The target is a DNA endonuclease I-HmuI-like NUMOD-like domain-containing protein from unclassified Caudoviricetes.

Target sequence, possibly one domain of the protein: MTLPVVGVSIATGERFTYPSIAAACREGGFQDDCVALCVKGLARHHAGFKWHEEGKEDQAPTPSPQVMAVAELRNAGHTNREIAAIMGVSYGQIRVYAARAVVAGLCKSRKKGERV

Starting antibody Fv, with heavy (H:) and light (L:) chains each numbered sequentially: VH: EVKLHQSGAELVNPGASVKISCKAPGYTFTNYYMEWVKQRPGHGLEWIGEIDPEKGNTNYNEKFKDKATFTADTSSNTAYMQLSSLTSDDSAVYYCAKEEFDYWGQGTTVTVSS VL: DIELTQSPSSMYASLGERVTITCKASQDIEQVLNWFQQKPGKSPKTLIYHATKLEDGVPSRFSGSGSGQDYSLIISSLEFEDMGIYYCLQLDEDKLTFGGGTKLELK

Here is the predicted structure of the unmutated complex.
């Protein structure tokens, strides 16, 4: 079963279409498992390109598992600092994942300050 | 009410050190990173770095790693930034801000005498 | 490193005018960008987070837009209290970068 894919250059926005992930590998030199992860929404990009199923390249990207996990923990009431400790990931990376989760509508924006 | 209260203005000699405090009542101090920001007239805002107030972990902007040192005191809900080896380039207003910048301190003016 | 180019560096505008301030990133930052207002003599205050989300208590005349590398802060109808300096901020894994600022003055 072939699945046409589109690579969108992060740097330029230029688009490259291949009739399958295998063709992207053969003709473009991309790694087929990395392209597949991007198309499934499990990775954000590969080799300087965002990868989509053809016809879905203008849709909002599917959030990564890490972004979804951060969203769940924020919805459970955890701060970004706490989430970094829970997931064993740097605070800086959690900050980026949390921002992406909010942009995707998966969790609310930052909580208002607490009273002591 | 969340309100970040910084220590008062400082007039200091070149080569000296200064320690700015940022008292953070109104929220659970240890649940959020504290950010530090520099503003010189005509130079806009520069991020200095951040601290995990519970564990003491820090992340410094490379430009400031030899200039600024962050500490925090969880018993008083106070974050600190020490600036060392002061020069005229260190004359600025310094701000603390809560994680995600939803609350800012009022600023602390540091003036390094010539 | 991600560079932010904020434009214009300063501007004059009349009350009631639509004002647009731009922030261009050197690469796609996926809307991980905040906008701040600093009124004369005051500390900065968040207006917009994550490119488009209005902070509580910010007047609805403020809005943010953009994606990829190009972002804008828009004031639909300028009011006197909007005078000040506006900054964008990009949040990266290990570094936060402010734009150079835009000083907004009334004619």
């Amino acid at each position: 079963m072939t699945l046409p894919v589109v690579g969108v250059s992060i740097a330029t926005g230029e688009r490259f279409t291949y009739p399958s992930i295998a063709a992207a590998c053969r003709e473009g030199g991309f790694q087929d498992d990395c392209v597949a992860l991007c198309v499934k929404g499990l990775a954000r990009h590969h080799a300087g390109f965002k990868w989509h199923e053809e016809g879905k390249e203008d849709q909002a990207p599917t959030p990564s598992p890490q972004v979804m996990a951060v969203a769940e923990l924020r919805n459970a009431g955890h701060t970004n600092r706490e989430i970094a400790a829970i997931m064993g990931v740097s605070y800086g990376q959690i900050r980026v994942y949390a921002a992406r989760a909010v942009v995707a509508g998966l969790c609310k924006s930052r909580k208002k300050g607490e009273r002591v | 009410e969340v309100k970040l209260h910084q220590s008062g203005a400082e007039l200091v000699n070149p080569g000296a050190s200064v320690k700015i405090s940022c008292k953070a009542p109104g929220y659970t101090f240890t649940n959020y990173y504290m950010e530090w920001v520099k503003q010189r007239p005509g130079h806009g805002l520069e991020w200095i770095g951040e601290i995990d107030p519970e564990k003491g972990n820090t992340n410094y902007n490379e430009k400031f790693k030899d200039k600024a040192t962050f500490t925090a005191d969880t018993s008083s809900n106070t974050a600190y930034m020490q600036l060392s080896s002061l020069t005229s380039d260190d004359s600025a207003v310094y701000y603390c801000a809560k994680e995600e910048f939803d609350y800012w301190g009022q600023g602390t003016t540091v003036t390094v005498s010539s | 490193d991600i560079e932010l180019t904020q434009s214009p560096s300063s501007m004059y505008a009349s009350l009631g005018e639509r004002v647009t301030i731009t922030c261009k990133a050197s690469q796609d930052i996926e809307q991980v960008l905040n906008w701040f207002q600093q009124k004369p003599g005051k500390s900065p205050k968040t207006l917009i987070y994550h490119a488009t989300k209005l902070e509580d208590g910010v007047p609805s005349r403020f809005s943010g837009s953009g994606s990829g590398q190009d972002y804008s802060l828009i004031i639909s109808s300028l009011e006197f209290e909007d005078m000040g300096i506006y900054y964008c901020l990009q949040l990266d894994e290990d570094k936060l970068t402010f734009g150079g600022g835009t000083k907004l003055e009334l004619k």

All structures and binding outcomes here are computed, not measured.

What does H:T28Y/H:E50Q do to the starting design?

Predicted binding is much weaker, so the starting design remains the incumbent. In it, H:T28 in CDR-H1 hydrogen-bonds to target E114, while H:E50 in CDR-H2 rests against target Y91 and forms a salt bridge with target R95. The variant cannot be placed reliably on the target, leaving the cause unclear.

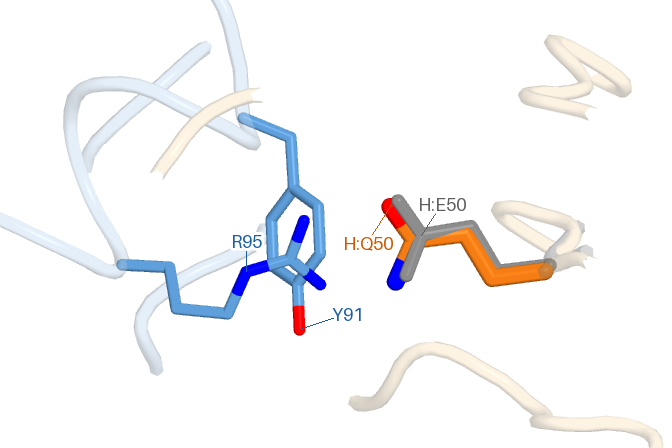
H:E50Q is overlaid on the earlier pose near target Y91 and R95, with the old side chain gray, the new one orange and the target's residues blue. Here and below, any dashes link polar atoms that lie close in one sampled model; the text follows the consensus of the predictions, so the two can differ.

How does H:T28Y/H:N31R/L:D92N fare?

It brings a large predicted gain and becomes the incumbent. H:R31 keeps the asparagine's backbone hydrogen bond to target T79, packs against that residue, and adds a hydrogen bond to the target G77 backbone and salt bridges with target E82 and E114. H:Y28 trades a hydrogen bond for packing against target E114 and V116. In CDR-L3, L:N92 loses the aspartate's backbone hydrogen bond to target R95. A long cation reaching neighboring acids plausibly helps, though the round does not isolate it.

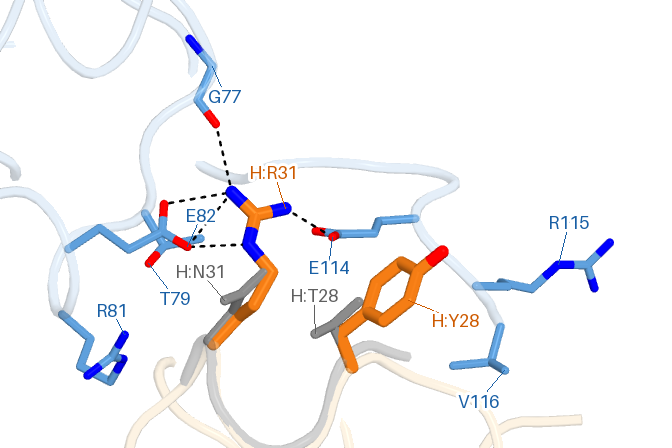
H:N31R and H:T28Y are shown with target G77, T79, E82, E114 and V116.

What comes of H:E50Q/L:Y49T?

Predicted affinity increases, and both mutations are carried forward. H:Q50 stays against target Y91 but gives up the salt bridge to target R95, which H:E100 now packs against. In the framework, L:T49 only grazes target S109, where the tyrosine packed. These contacts do not readily explain the gain. H:E50Q also appears in the opening round's loss, so its effect may depend on the surrounding mutations.

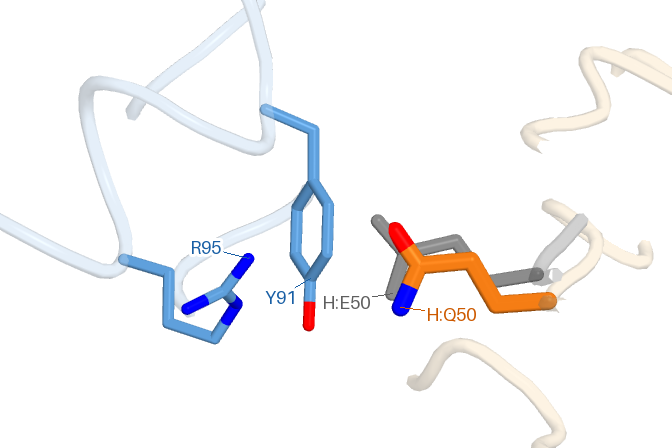
H:E50Q is shown beside target Y91 and R95.

What happens with H:Y28F/H:R31N?

The variant scores far below the incumbent and is dropped. H:F28 still meets target V116 but no longer E114. H:N31 merely brushes target T79 and R81, without the arginine's hydrogen bonds and salt bridges. The loss fits a role for positive charge here, although the missing tyrosine hydroxyl may also matter.

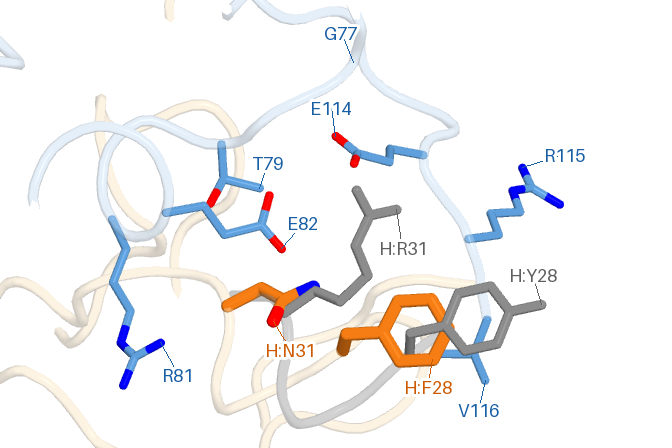
H:R31N and H:Y28F appear with target T79, R81, E82, E114 and V116.

How does the calculation treat H:Y32W/H:Y103E?

It strongly disfavors the pair, and the incumbent stays. In CDR-H1, H:W32 retains packing against target T79 but loses the tyrosine's packing and hydrogen bond with target E114. The salt bridge from H:R31 to that glutamate also disappears, suggesting that the larger ring disturbs its neighbors. In CDR-H3, H:E103 replaces a glancing contact with target K112 by a salt bridge to target R115, which does not rescue the pair.

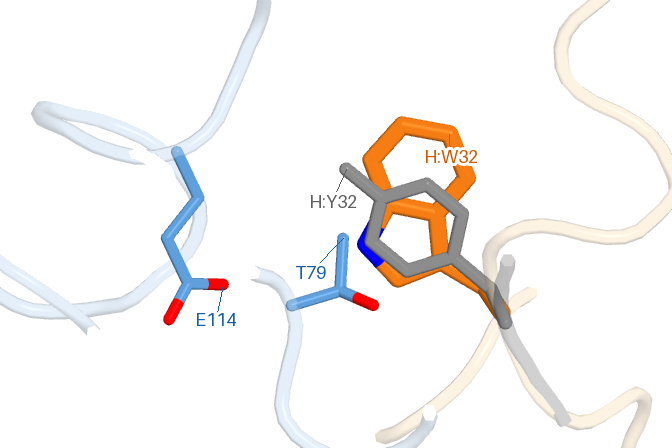
H:Y32W is shown with target T79 and E114, the old binder overlaid on the new pose.

Where does L:Q31M/L:N92L lead?

It leads to a large predicted loss, and neither mutation is kept. L:M31 in CDR-L1 lies against target V103 as the glutamine did, and L:L92, like the asparagine, makes only marginal contact. The binder shifts, gaining light-chain packing around target V96 while losing heavy-chain contacts, including the backbone hydrogen bond from H:R31 to target T79. The added hydrophobicity may come at the expense of the heavy chain's fit.

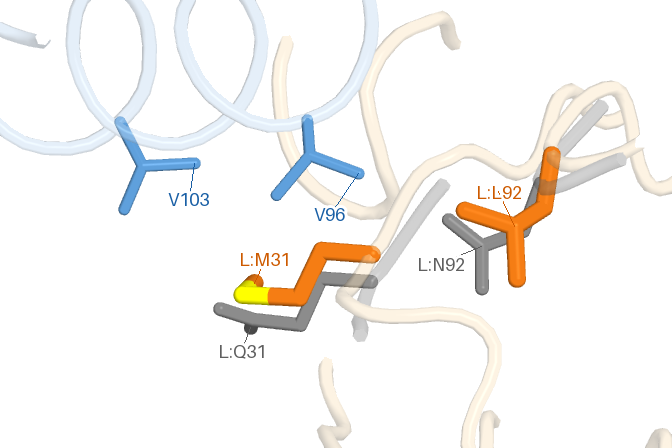
L:Q31M and L:N92L are shown with target V96 and V103, the old binder overlaid on the new pose.

What is the effect of H:Y33Q/H:Y103F?

Predicted binding is weaker, so the incumbent stands. H:Y33 in CDR-H1 packs against both target R81 and Y91, whereas glutamine keeps only Y91. H:F103 loses the tyrosine's faint contact with target K112. A broad aromatic ring at H:33 probably spans its partners better than a slim amide.

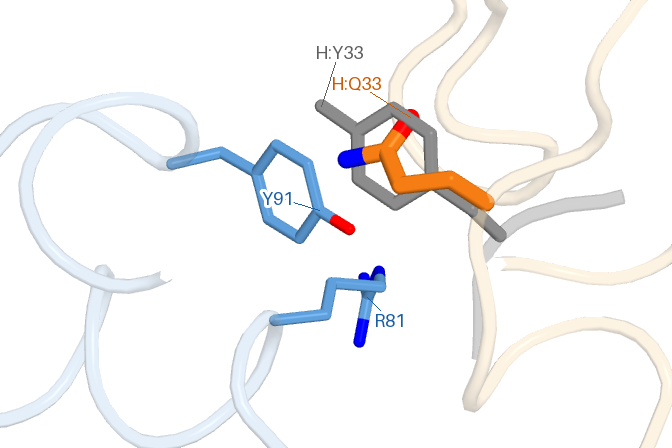
H:Y33Q is drawn with target R81 and Y91.

How does H:Y32M/L:E30S compare?

Predicted affinity decreases sharply, and the pair is discarded. H:M32 keeps contact with target T79 but not E114, and H:R31 again loses its salt bridge to that glutamate. Since tryptophan shows the same pattern, H:Y32 may help hold target E114 in place through its hydroxyl. In CDR-L1, the short, neutral L:S30 also forfeits a salt bridge to target R100, so either mutation could be costly.

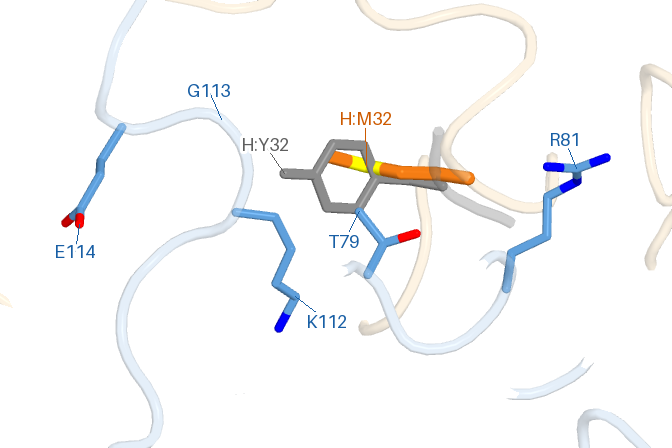
H:Y32M appears among target T79, R81, K112 and E114.

What about H:Y33R/L:D56R?

This variant scores far below the incumbent, which is retained. It replaces the ring lying against target R81 and Y91, along with a CDR-L2 aspartate at the edge of target K112. No dependable pose emerges, so repulsion between the new arginines and these basic residues is only an inference.

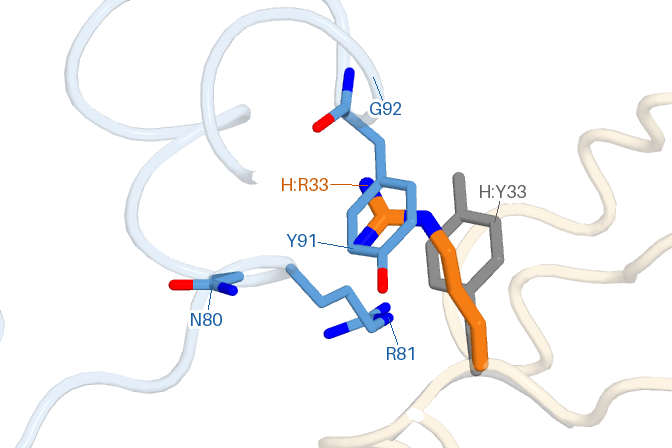
H:Y33R is overlaid on the earlier pose near target N80, R81, Y91 and G92.

What follows from H:D52S/H:D102N?

Predicted binding is much weaker, and the incumbent is unchanged. H:D52 in CDR-H2 packs against target R81 and pairs with its charge, while H:D102 in CDR-H3 has no lasting target contact. The variant's placement is too uncertain to read, but serine cannot supply that salt bridge, making it the likelier cause.

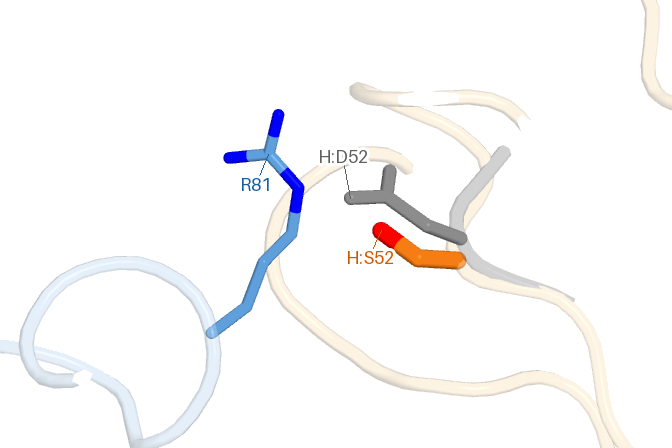
H:D52S is overlaid on the earlier pose beside target R81.

How does H:D102E/L:K95P turn out?

The calculation favors it, making it the new incumbent. Longer by a methylene, H:E102 reaches target R110 and packs against it, and H:E100 gains a backbone hydrogen bond to the same arginine. Neither lysine nor proline at L:95 steadily touches the target, but CDR-L3 contacts change: L:L91 gains packing against target R95, while L:E93 and L:D94 lose backbone hydrogen bonds to it. Extra reach, a stiffer loop or less positive charge could each contribute.

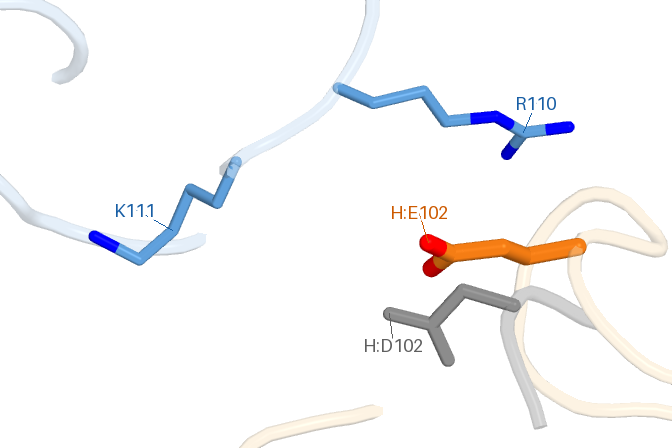
H:D102E is shown with target R110 and K111.

What does H:E100Q/L:L96K change?

Predicted affinity decreases greatly, so both mutations are left behind. In the incumbent, H:E100 in CDR-H3 hydrogen-bonds to target N80 and lies against target R95, which L:L96 in CDR-L3 just skims. The variant yields no trustworthy pose. Removing an acid and adding a cation near this arginine plausibly spoils the charge match.

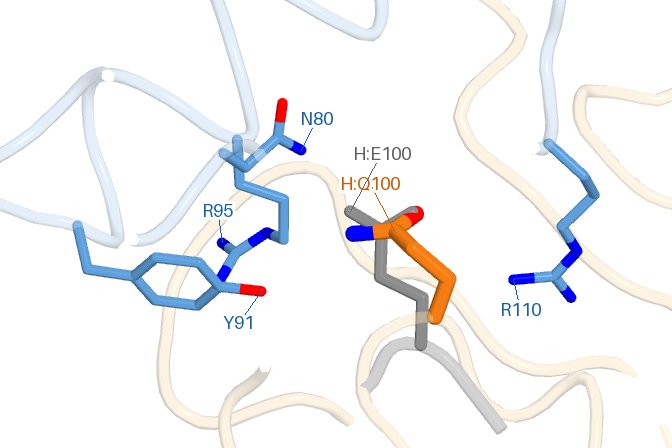
H:E100Q is overlaid on the earlier pose among target N80, Y91, R95 and R110.

What is the result of H:E99W/L:V32M?

The result is a large predicted loss, and the incumbent holds. H:E99 in CDR-H3 sits against target Y91, and L:V32 in CDR-L1 against target A99. Both replacements are bulkier and may not fit, but without a reliable model of the complex, crowding cannot be separated from the loss of negative charge.

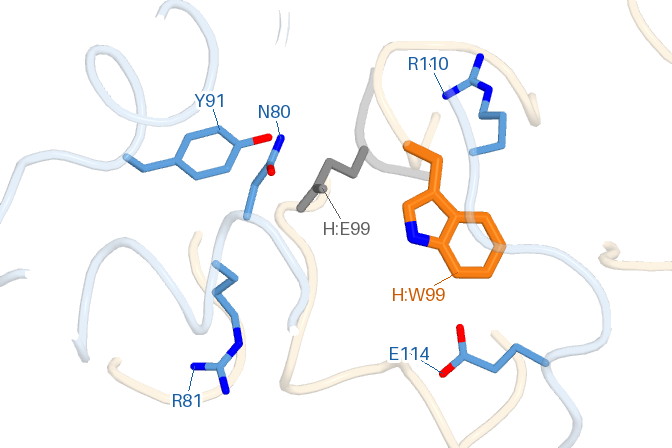
H:E99W is overlaid on the earlier pose near target N80, R81, Y91 and R110.

How does the design respond to H:Q50E/H:E102D?

It scores below the incumbent, so H:Q50 and H:E102 stay. H:E50 regains its salt bridge to target R95, and others form from H:E35 to target R95 and from H:E100 to target R74. However, H:D102 no longer packs against target R110, and H:E100 loses its hydrogen bond to target N80 and its packing against R95. Added salt bridges thus do not ensure stronger predicted binding.

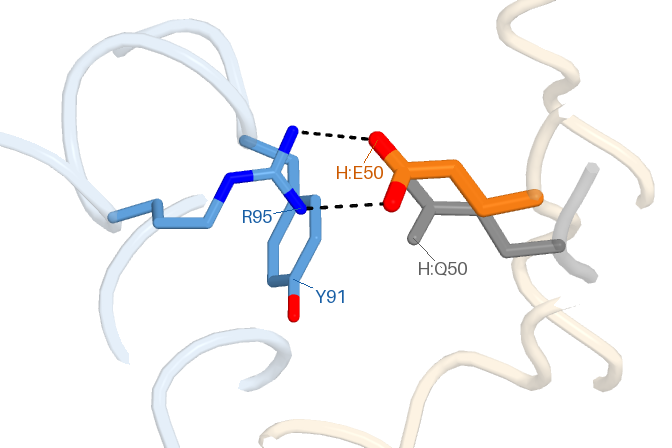
H:Q50E is shown beside target Y91 and R95.

What happens with H:R31N/L:D94S?

The pair is strongly disfavored by the calculation and is not adopted. It removes the arginine that bridges target E82 and E114, and the CDR-L3 aspartate that pairs with target R95. The new contacts cannot be modelled with confidence. Both rounds containing H:R31N end in large predicted losses, which supports a role for the arginine, though each includes another mutation.

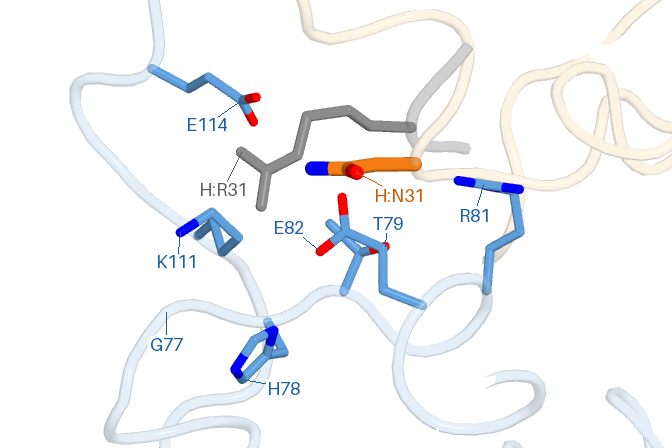
H:R31N is overlaid on the earlier pose near target G77, T79, E82, K111 and E114.

Which design is best overall?

It carries H:T28Y/H:N31R/H:E50Q/H:D102E/L:Y49T/L:D92N/L:K95P. Its predicted binding is much stronger than the starting design's, and its interface is modelled with confidence.

Its sequence is: VH: EVKLHQSGAELVNPGASVKISCKAPGYYFTRYYMEWVKQRPGHGLEWIGQIDPEKGNTNYNEKFKDKATFTADTSSNTAYMQLSSLTSDDSAVYYCAKEEFEYWGQGTTVTVSS VL: DIELTQSPSSMYASLGERVTITCKASQDIEQVLNWFQQKPGKSPKTLITHATKLEDGVPSRFSGSGSGQDYSLIISSLEFEDMGIYYCLQLNEDPLTFGGGTKLELK

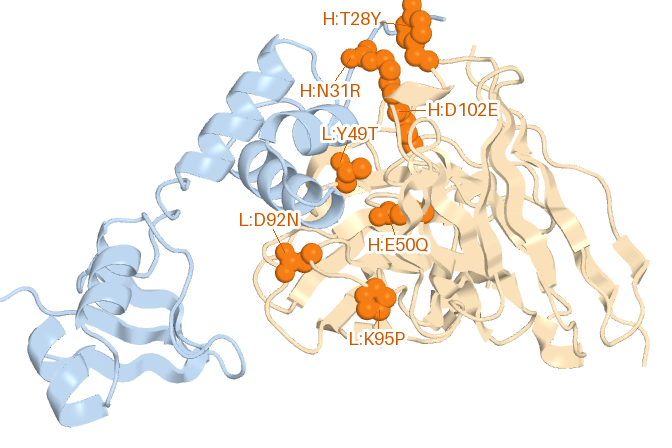
The whole final complex shows the target in pale blue and the binder in pale orange, with side chains that differ from the start as orange spheres.

What does this target want from a binder?

The predictions favor acids facing the target's arginines: H:D52 and H:E54 at R81, L:E30 at R44 and R100, L:D94 at R95, and L:E55 and the long H:E102 at R110. There are local exceptions, with a long cation at H:31 for target E82 and E114, and a neutral glutamine at H:50 against target Y91.

They also favor tyrosines in CDR-H1: H:Y28 against target E114 and V116, H:Y32 hydrogen-bonding to target E114, and H:Y33 spanning target R81 and Y91. L:Q31, the compact L:V32 and L:H50 cover the target's nonpolar helical patch of A99, V102 and V103.

The predictions disfavor designs that put cations near the target's basic residues, strip the acids at H:52, H:100, L:30 or L:94, add bulk at H:32, H:99 or L:32, or make L:31 and L:92 hydrophobic. Because every round combines mutations, these preferences for individual positions remain inferences.